Substitutions in a minibinder against a Cellvibrionales XRE-family regulator

The target is an XRE-family transcriptional regulator from Cellvibrionales, or possibly one domain of it.

Target sequence: MESPIPLPVERAIRKLGSDISLARRRRHITQASLAERMGASISTVQRMEKGDARIPIHFFARALHVFGEIQALEQLLDTASDEIGLTLMDENLPKRVRSKRGTPKAL

Starting binder sequence: ESDEEVLKAFKKLLKKKAKELLEKKKNGEKYDASEIRKKAKKRFGNHELWDQFEDAIENVAAAIKEGESVETIMGIIDDDFEDILEELEEERQ

Predicted structure:
Amino acid sequence: MESPIPLPVERAIRKLGSDISLARRRRHITQASLAERMGASISTVQRMEKGDARIPIHFFARALHVFGEIQALEQLLDTASDEIGLTLMDENLPKRVRSKRGTPKAL
Amino acid sequence: ESDEEVLKAFKKLLKKKAKELLEKKKNGEKYDASEIRKKAKKRFGNHELWDQFEDAIENVAAAIKEGESVETIMGIIDDDFEDILEELEEERQ
Repeated sequence: MESPIPLPVERAIRKLGSDISLARRRRHITQASLAERMGASISTVQRMEKGDARIPIHFFARALHVFGEIQALEQLLDTASDEIGLTLMDENLPKRVRSKRGTPKAL
Repeated sequence: ESDEEVLKAFKKLLKKKAKELLEKKKNGEKYDASEIRKKAKKRFGNHELWDQFEDAIENVAAAIKEGESVETIMGIIDDDFEDILEELEEERQ
């Protein structure tokens, strides 16, 4: 018995599938041609473009690769793009040089 | 002849020809997916949606080559038909 997919996740995957369809059509590529270049079945391409969440992620990556856009996936959570997390850690360095109770030896 | 009647006629032809080619493949007979295109072009080649019909034919041909079941191929045809119908409805708006 599968857990239901959260609606935001389902919506994101549907948008990705729709965007892949548009990118393919912009490049004048048929679904049959994309399937061949991806090493996938037509059925897989159609389900991917409709945002079927059961499609293995590597098929989405293969489509991006065909379009010359694989770097977008590679960069999604790049260290540079996660700088909010790094900034929050640095920004939380103490304004209080004083320690709380049980504090290590401070300056 | 209305666009809906043409679309219905195309879908019927595509399903019939796909089943015929699948039966030939099942029996080990030589089959030629280009037969579907030739027949469809004769009836529908001047229709404004011919490019979309061609794409649907190509998808069926690829699915037959991939060894997909008749059930899967009928589903591919249904999906392509729905997409073409949506495109037609958008043009009317």

All structures and binding outcomes described here are computational predictions, and none comes from an assay.

Round 1. I76→V + E87→D in the binder is predicted to leave binding about as it is. Both positions lie in helix 4. The starting design, which serves as the first parent, has no reliably modelled position on the target. In the variant, V76 rests against target Q46 and hydrogen-bonds to it through the binder's backbone, while D87 finds no lasting partner. These contacts bring no clear gain, and the parent is kept.

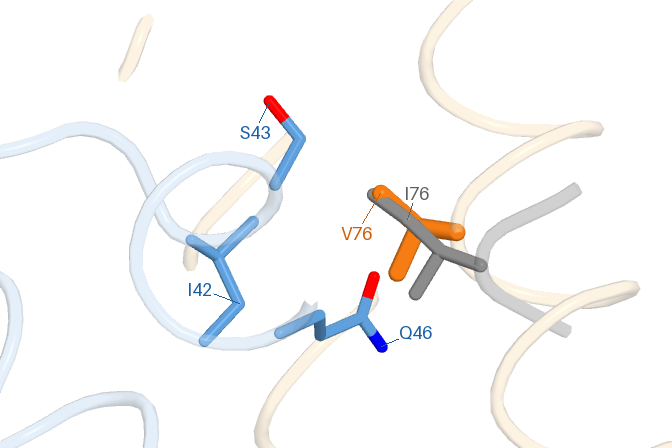
Binder I76→V near target I42, S43 and Q46, with the old side chain gray, the new one orange and target residues blue. Each close-up shows one of several predicted models, with close polar atoms joined by dashes; the description keeps to bonds found in a majority of the models.

Round 2. A62→N + E66→Y + D80→Y is expected to be detrimental to binding, relative to the parent. Helix 3 receives an amide at 62 and an aromatic ring at 66, and helix 4 a ring at 80. Neither design docks convincingly, so contacts cannot explain the decline. The substitutions are dropped.

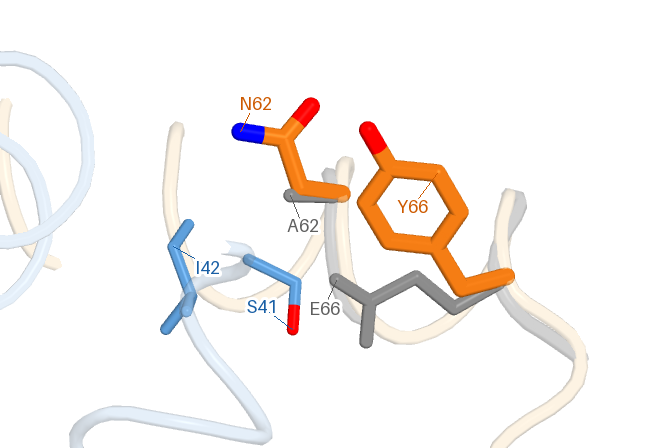
Binder E66→Y and A62→N near target S41 and I42, with the old binder overlaid on the new pose.

Round 3. If the binder acquires E66→L + E68→R, the complex is expected to be less stable. One acid in helix 3 becomes hydrophobic, and another in the following loop becomes basic. The binding mode remains uncertain, leaving the cause unknown, and the parent stands.

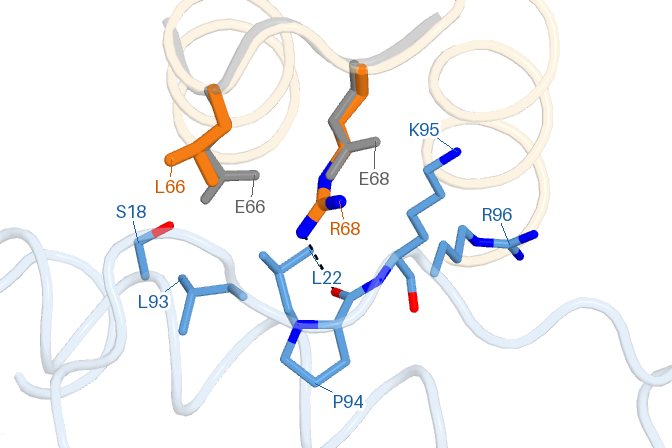
Binder E66→L and E68→R near target S18, L22 and L93 to R96, with the old binder overlaid on the new pose.

Round 4. Next to the parent, the E66→K + I76→R + D80→E variant is predicted to bind worse. It adds positive charge to helices 3 and 4 and lengthens the acid at 80. No dependable arrangement with the target emerges to account for the result, and nothing is retained.

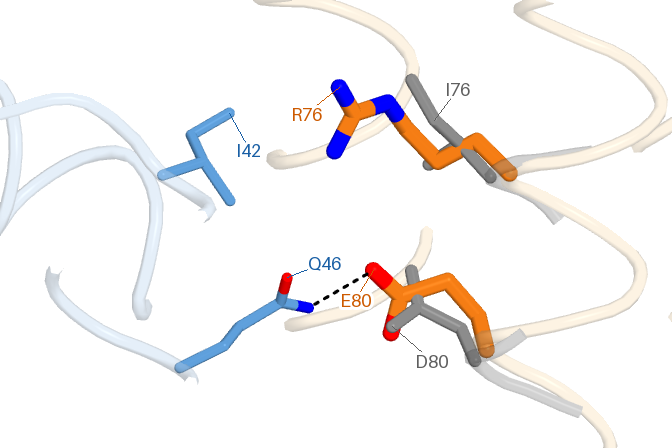
Binder I76→R and D80→E near target I42 and Q46, with the old binder overlaid on the new pose.

Round 5. The predicted effect of N59→Q + I76→M is weaker binding. Each keeps its general character, an amide in helix 3 and a hydrophobe in helix 4, but reaches farther. The model again cannot place the binder with confidence, and the pair is set aside.

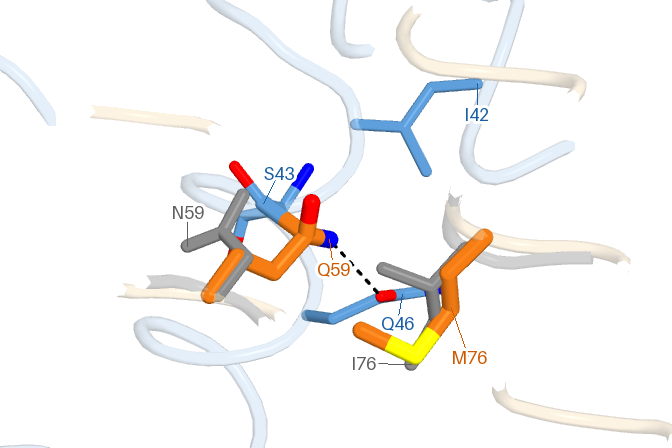
Binder N59→Q and I76→M near target I42, S43 and Q46, with the old binder overlaid on the new pose.

Round 6. D80→S leaves predicted binding roughly unchanged. Exchanging this helix 4 acid for a small hydroxyl side chain does not settle the binder on the target, so the starting design remains the parent.

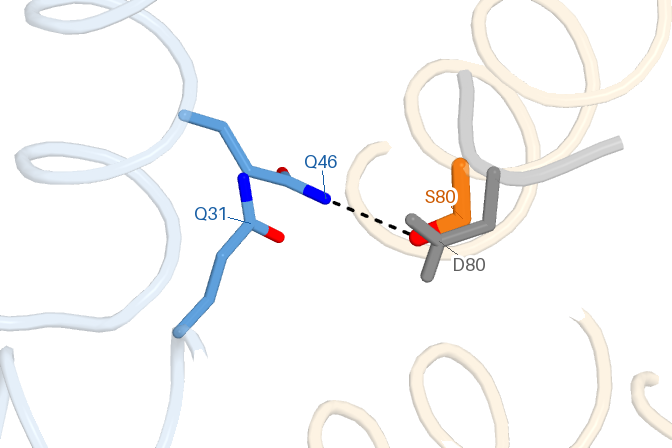
Binder D80→S near target Q31 and Q46.

Round 7. A62→L + E66→Q + D83→Q is expected to benefit binding. The binder now adopts a defined position. In helix 3, L62 packs against the helical target residues A32 and E36, and Q66 hydrogen-bonds to the backbone of target A40, in a loop, and I42. Q83, in helix 4, has no persistent contact. Leucine plausibly supplies nonpolar surface that alanine lacks, while glutamine can donate hydrogen bonds as glutamate cannot. The three share the credit, and the variant becomes the parent.

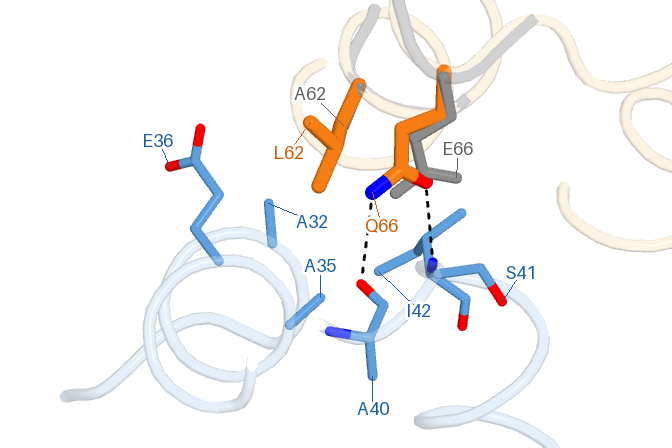
Binder E66→Q and A62→L near target A32, A35, E36, A40, S41 and I42.

Round 8. With A63→R + D79→N, the modelled complex is far less stable. In the parent, A63 of helix 3 only grazes target I42, and D79 of helix 4 forms a salt bridge with target K50. The variant no longer docks reliably. Arginine may crowd the interface, and asparagine gives up the charge pair, but this round cannot separate the effects. Both are discarded.

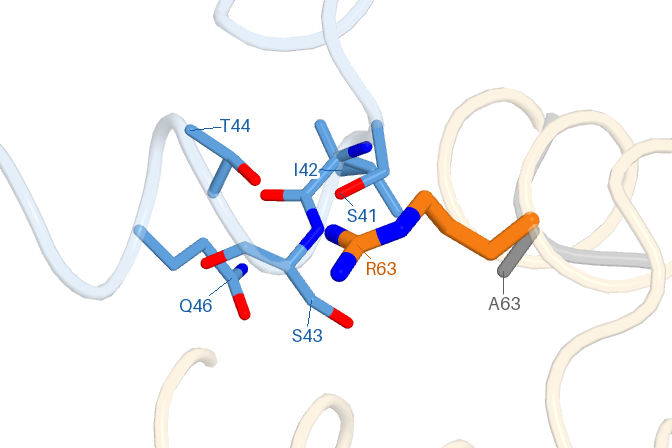
Binder A63→R near target S41 to T44 and Q46, with the variant overlaid on the parent's pose.

Round 9. The Q66→L variant is predicted to bind far worse than the parent. Leucine cannot reproduce the glutamine's hydrogen bonds to the backbone of target A40 and I42, and the defined binding mode disappears. Because this is a single substitution, it suggests that those bonds anchor the binder. Q66 stays.

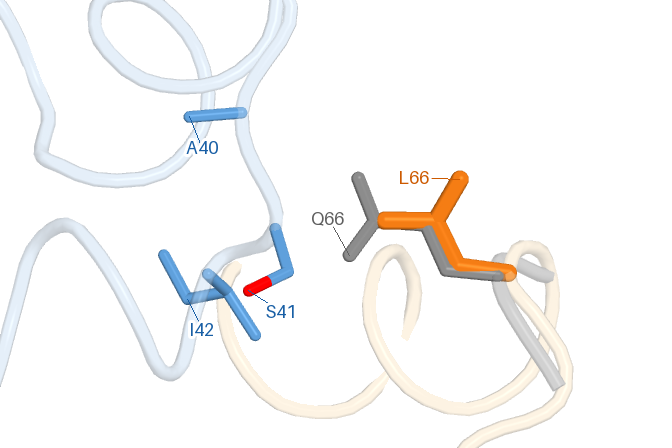
Binder Q66→L near target A40, S41 and I42, with the variant overlaid on the parent's pose.

Round 10. The computed effect of N59→I + A63→E + E87→T is much weaker binding. The parent's N59 hydrogen-bonds to target Q31 and lies against I42, which A63 also brushes, whereas E87 has no regular partner. The variant's placement becomes uncertain. Loss of the amide at 59 or added bulk and charge at 63 could be responsible, and the parent is retained.

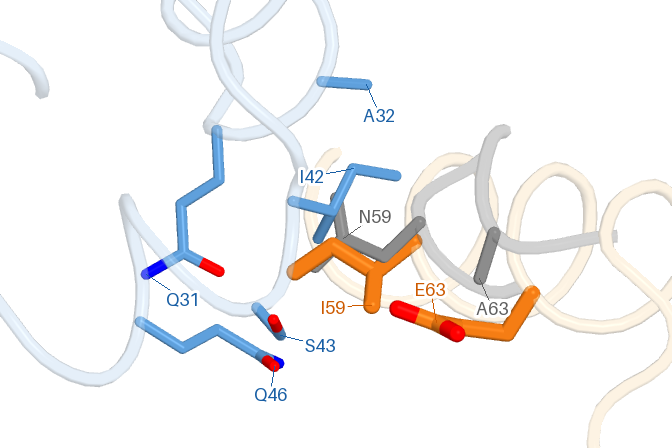
Binder N59→I and A63→E near target Q31, A32, I42, S43 and Q46.

Round 11. K15→T + I76→V is predicted to strengthen binding greatly. Position 15, in helix 1, makes no sustained target contact before or after. I76 packs against target I42, whereas V76 packs against both I42 and S43 and forms a backbone hydrogen bond to Q46. Farther along helix 4, D79 now leans on target Q46 and E82 gains a salt bridge with K50. The shorter valine may let this helix sit closer, although a contribution from T15 cannot be excluded. Valine brings no clear gain in round 1, so any benefit may depend on the substitutions of round 7. This variant is the new parent.

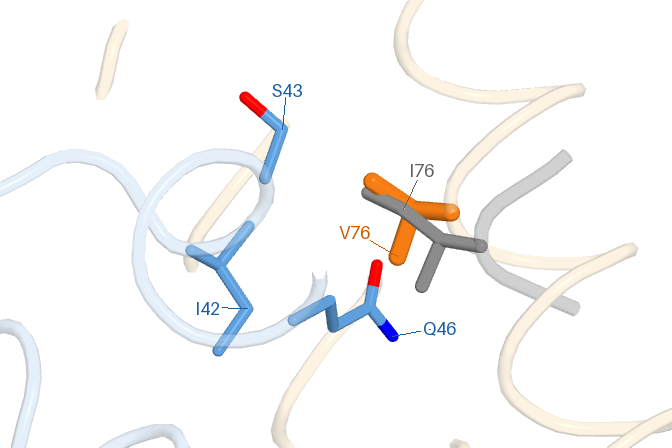
Binder I76→V near target I42, S43 and Q46.

Round 12. Q83→Y is predicted to be detrimental to binding. The glutamine lightly contacts target Q31 and Q46, while the tyrosine only skims R25, and binder V76 loses its backbone hydrogen bond to Q46. The large ring may disturb the seating of helix 4. Q83 is kept.

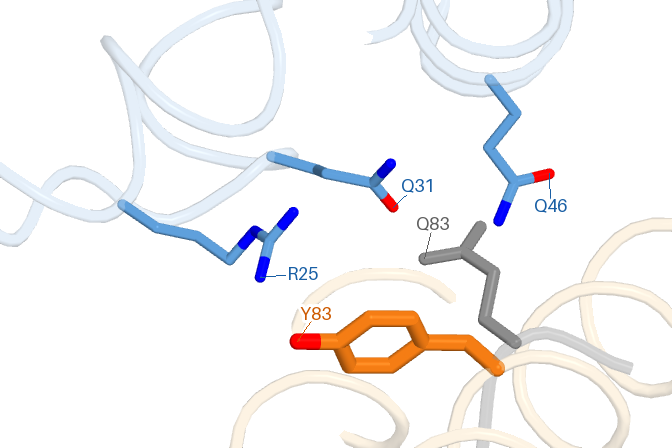
Binder Q83→Y near target R25, Q31 and Q46.

Round 13. If the binder takes on D80→Q + Q83→H, the complex is expected to be far less stable. Q80 preserves the aspartate's hydrogen bond to target Q46, but H83 gives up the light contacts with Q31 and Q46, and binder V76 no longer packs against I42. These modest shifts do not fully explain so large a decline. Neither substitution is carried forward.

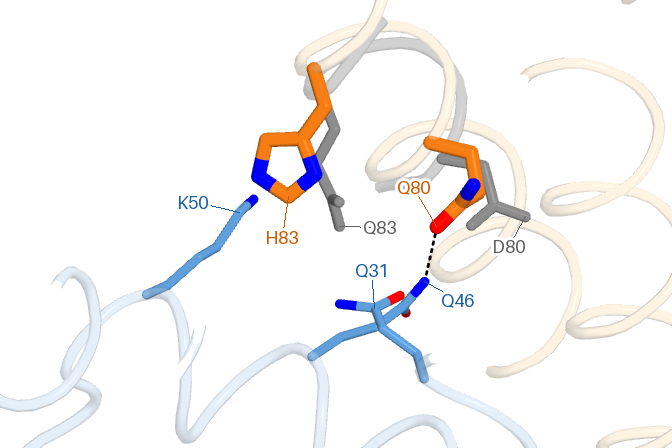
Binder D80→Q and Q83→H near target Q31, Q46 and K50.

Round 14. Next to the parent, the A63→G variant is predicted to bind better. Glycine, like alanine, makes only glancing contact with target I42, and binder V76 loses its packing against that residue, so the contacts offer no direct explanation. Removing the methyl group may ease a tight approach, which would agree with the losses accompanying arginine and glutamate here. The variant becomes the parent.

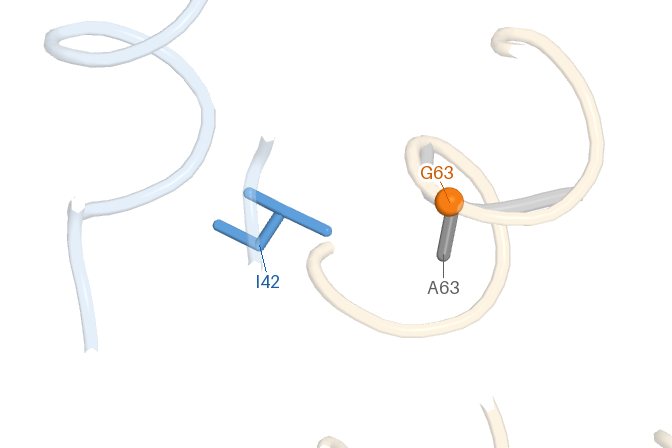
Binder A63→G near target I42.

Round 15. The expected effect of E68→L is that binding gets neither stronger nor weaker. The loop glutamate sits at the fringe of target S41 and S43, and leucine adds only a faint contact with I42. The position seems too peripheral to reward a hydrophobe, and E68 remains.

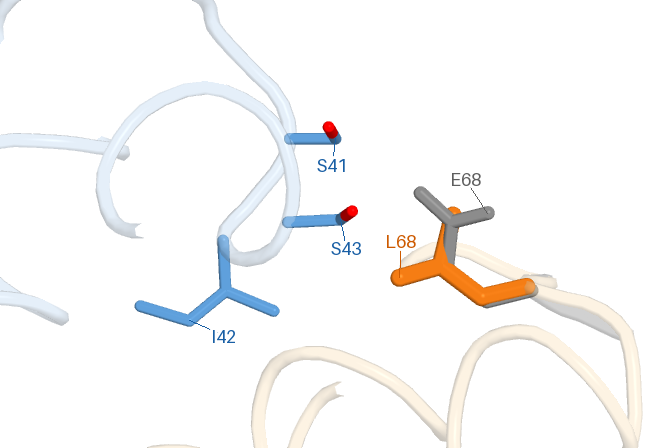
Binder E68→L near target S41, I42 and S43.

Round 16. D79→N leaves predicted binding about where it is. Asparagine still packs against target Q46 and trades the salt bridge with K50 for a hydrogen bond to Q46. The V76 backbone bond to Q46 is lost, as is a hydrogen bond that the current parent's Q83 makes to target Q31. This tolerance points toward A63→R as the main problem in round 8, although the parents differ. D79 is kept.

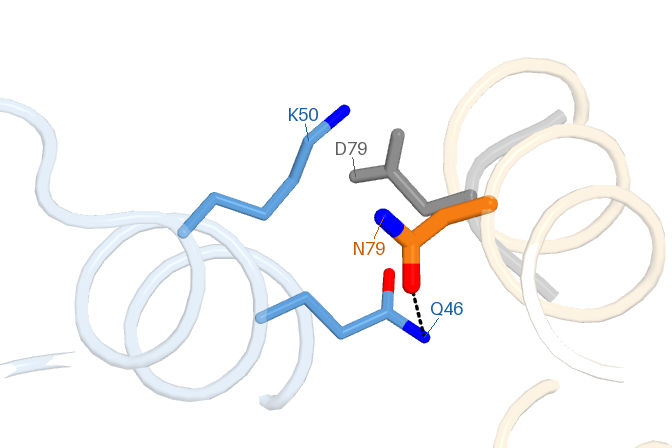
Binder D79→N near target Q46 and K50.

Round 17. K65→R + D80→Y + E82→R is expected to be strongly detrimental to binding. In helix 3, R65 maintains the lysine's salt bridge with target E36. Y80, however, loses the hydrogen bond to Q46, only brushing it and Q31, and R82 replaces the salt bridge to K50 with a like charge nearby. Binder Q83 also loses its bond to Q31. Repulsion and lost hydrogen bonds probably outweigh the new packing of L62 against target I42 and D79 against K50. The parent stands.

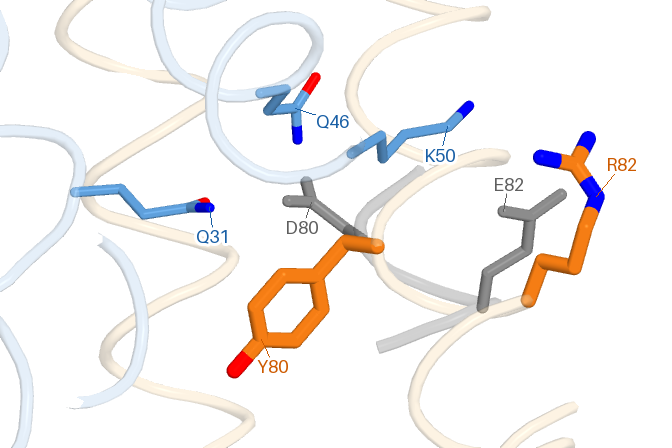
Binder D80→Y and E82→R near target Q31, Q46 and K50.

Round 18. With L62→A + Q83→D, the complex is predicted to be far less stable. Alanine still meets target A32 but no longer reaches E36. D83 exchanges the hydrogen bond to Q31 for a salt bridge with K50, while binder D79 and E82 lose theirs, D79 now merely packing against the lysine. Reduced packing and competition among acids may both contribute, and the pair is dropped.

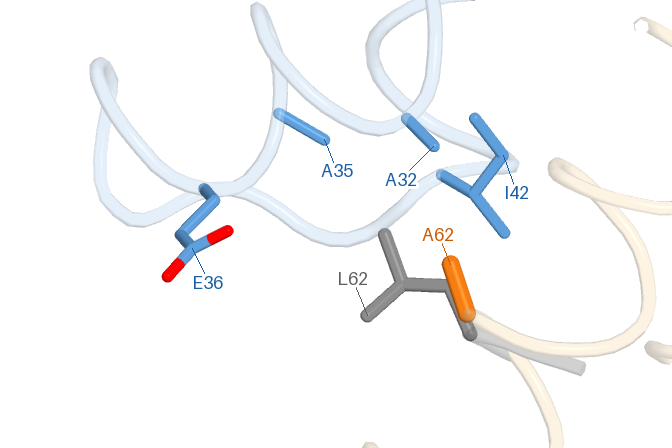
Binder L62→A near target A32, A35, E36 and I42.

The best design overall is that of round 14, carrying K15→T + A62→L + A63→G + E66→Q + I76→V + D83→Q. It has a confidently modelled interface and is predicted to bind far better than the starting design.

Final binder sequence: ESDEEVLKAFKKLLTKKAKELLEKKKNGEKYDASEIRKKAKKRFGNHELWDQFEDAIENVALGIKQGESVETIMGVIDDDFEQILEELEEERQ

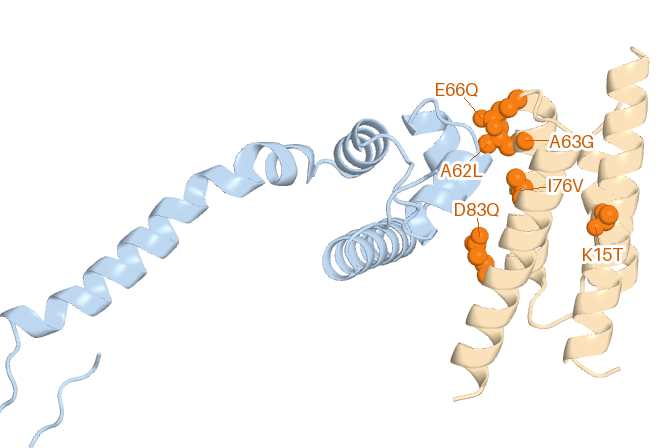
The whole final complex, with the target pale blue, the binder pale orange and side chains that differ from the start as orange spheres.

For this target, the predictions favor an interface built from binder helices 3 and 4. On helix 3, the clearest preference is for glutamine at 66, which bonds to the backbone of target A40 and I42 and packs against S41. The models also favor leucine at 62 against target A32 and E36, glycine at 63, and a positive residue at 65 paired with E36. An amide at 59 bonds to target Q31 and the A32 backbone while resting on I42, and binder E58 packs against T30 and A32.

On helix 4, the predictions favor a compact valine at 76 against target S43 and Q46, an aspartate at 80 bonded to Q46, and glutamine at 83 bonded to Q31. Acids at 79 and 82 complement target K50, though 79 tolerates asparagine. The predictions argue against leucine at 66 and tyrosine at 83. On the less direct evidence of combined substitutions, they also disfavor large or charged side chains at 63, a hydrophobe at 59, tyrosine at 80, positive charge at 82, and alanine at 62 together with aspartate at 83.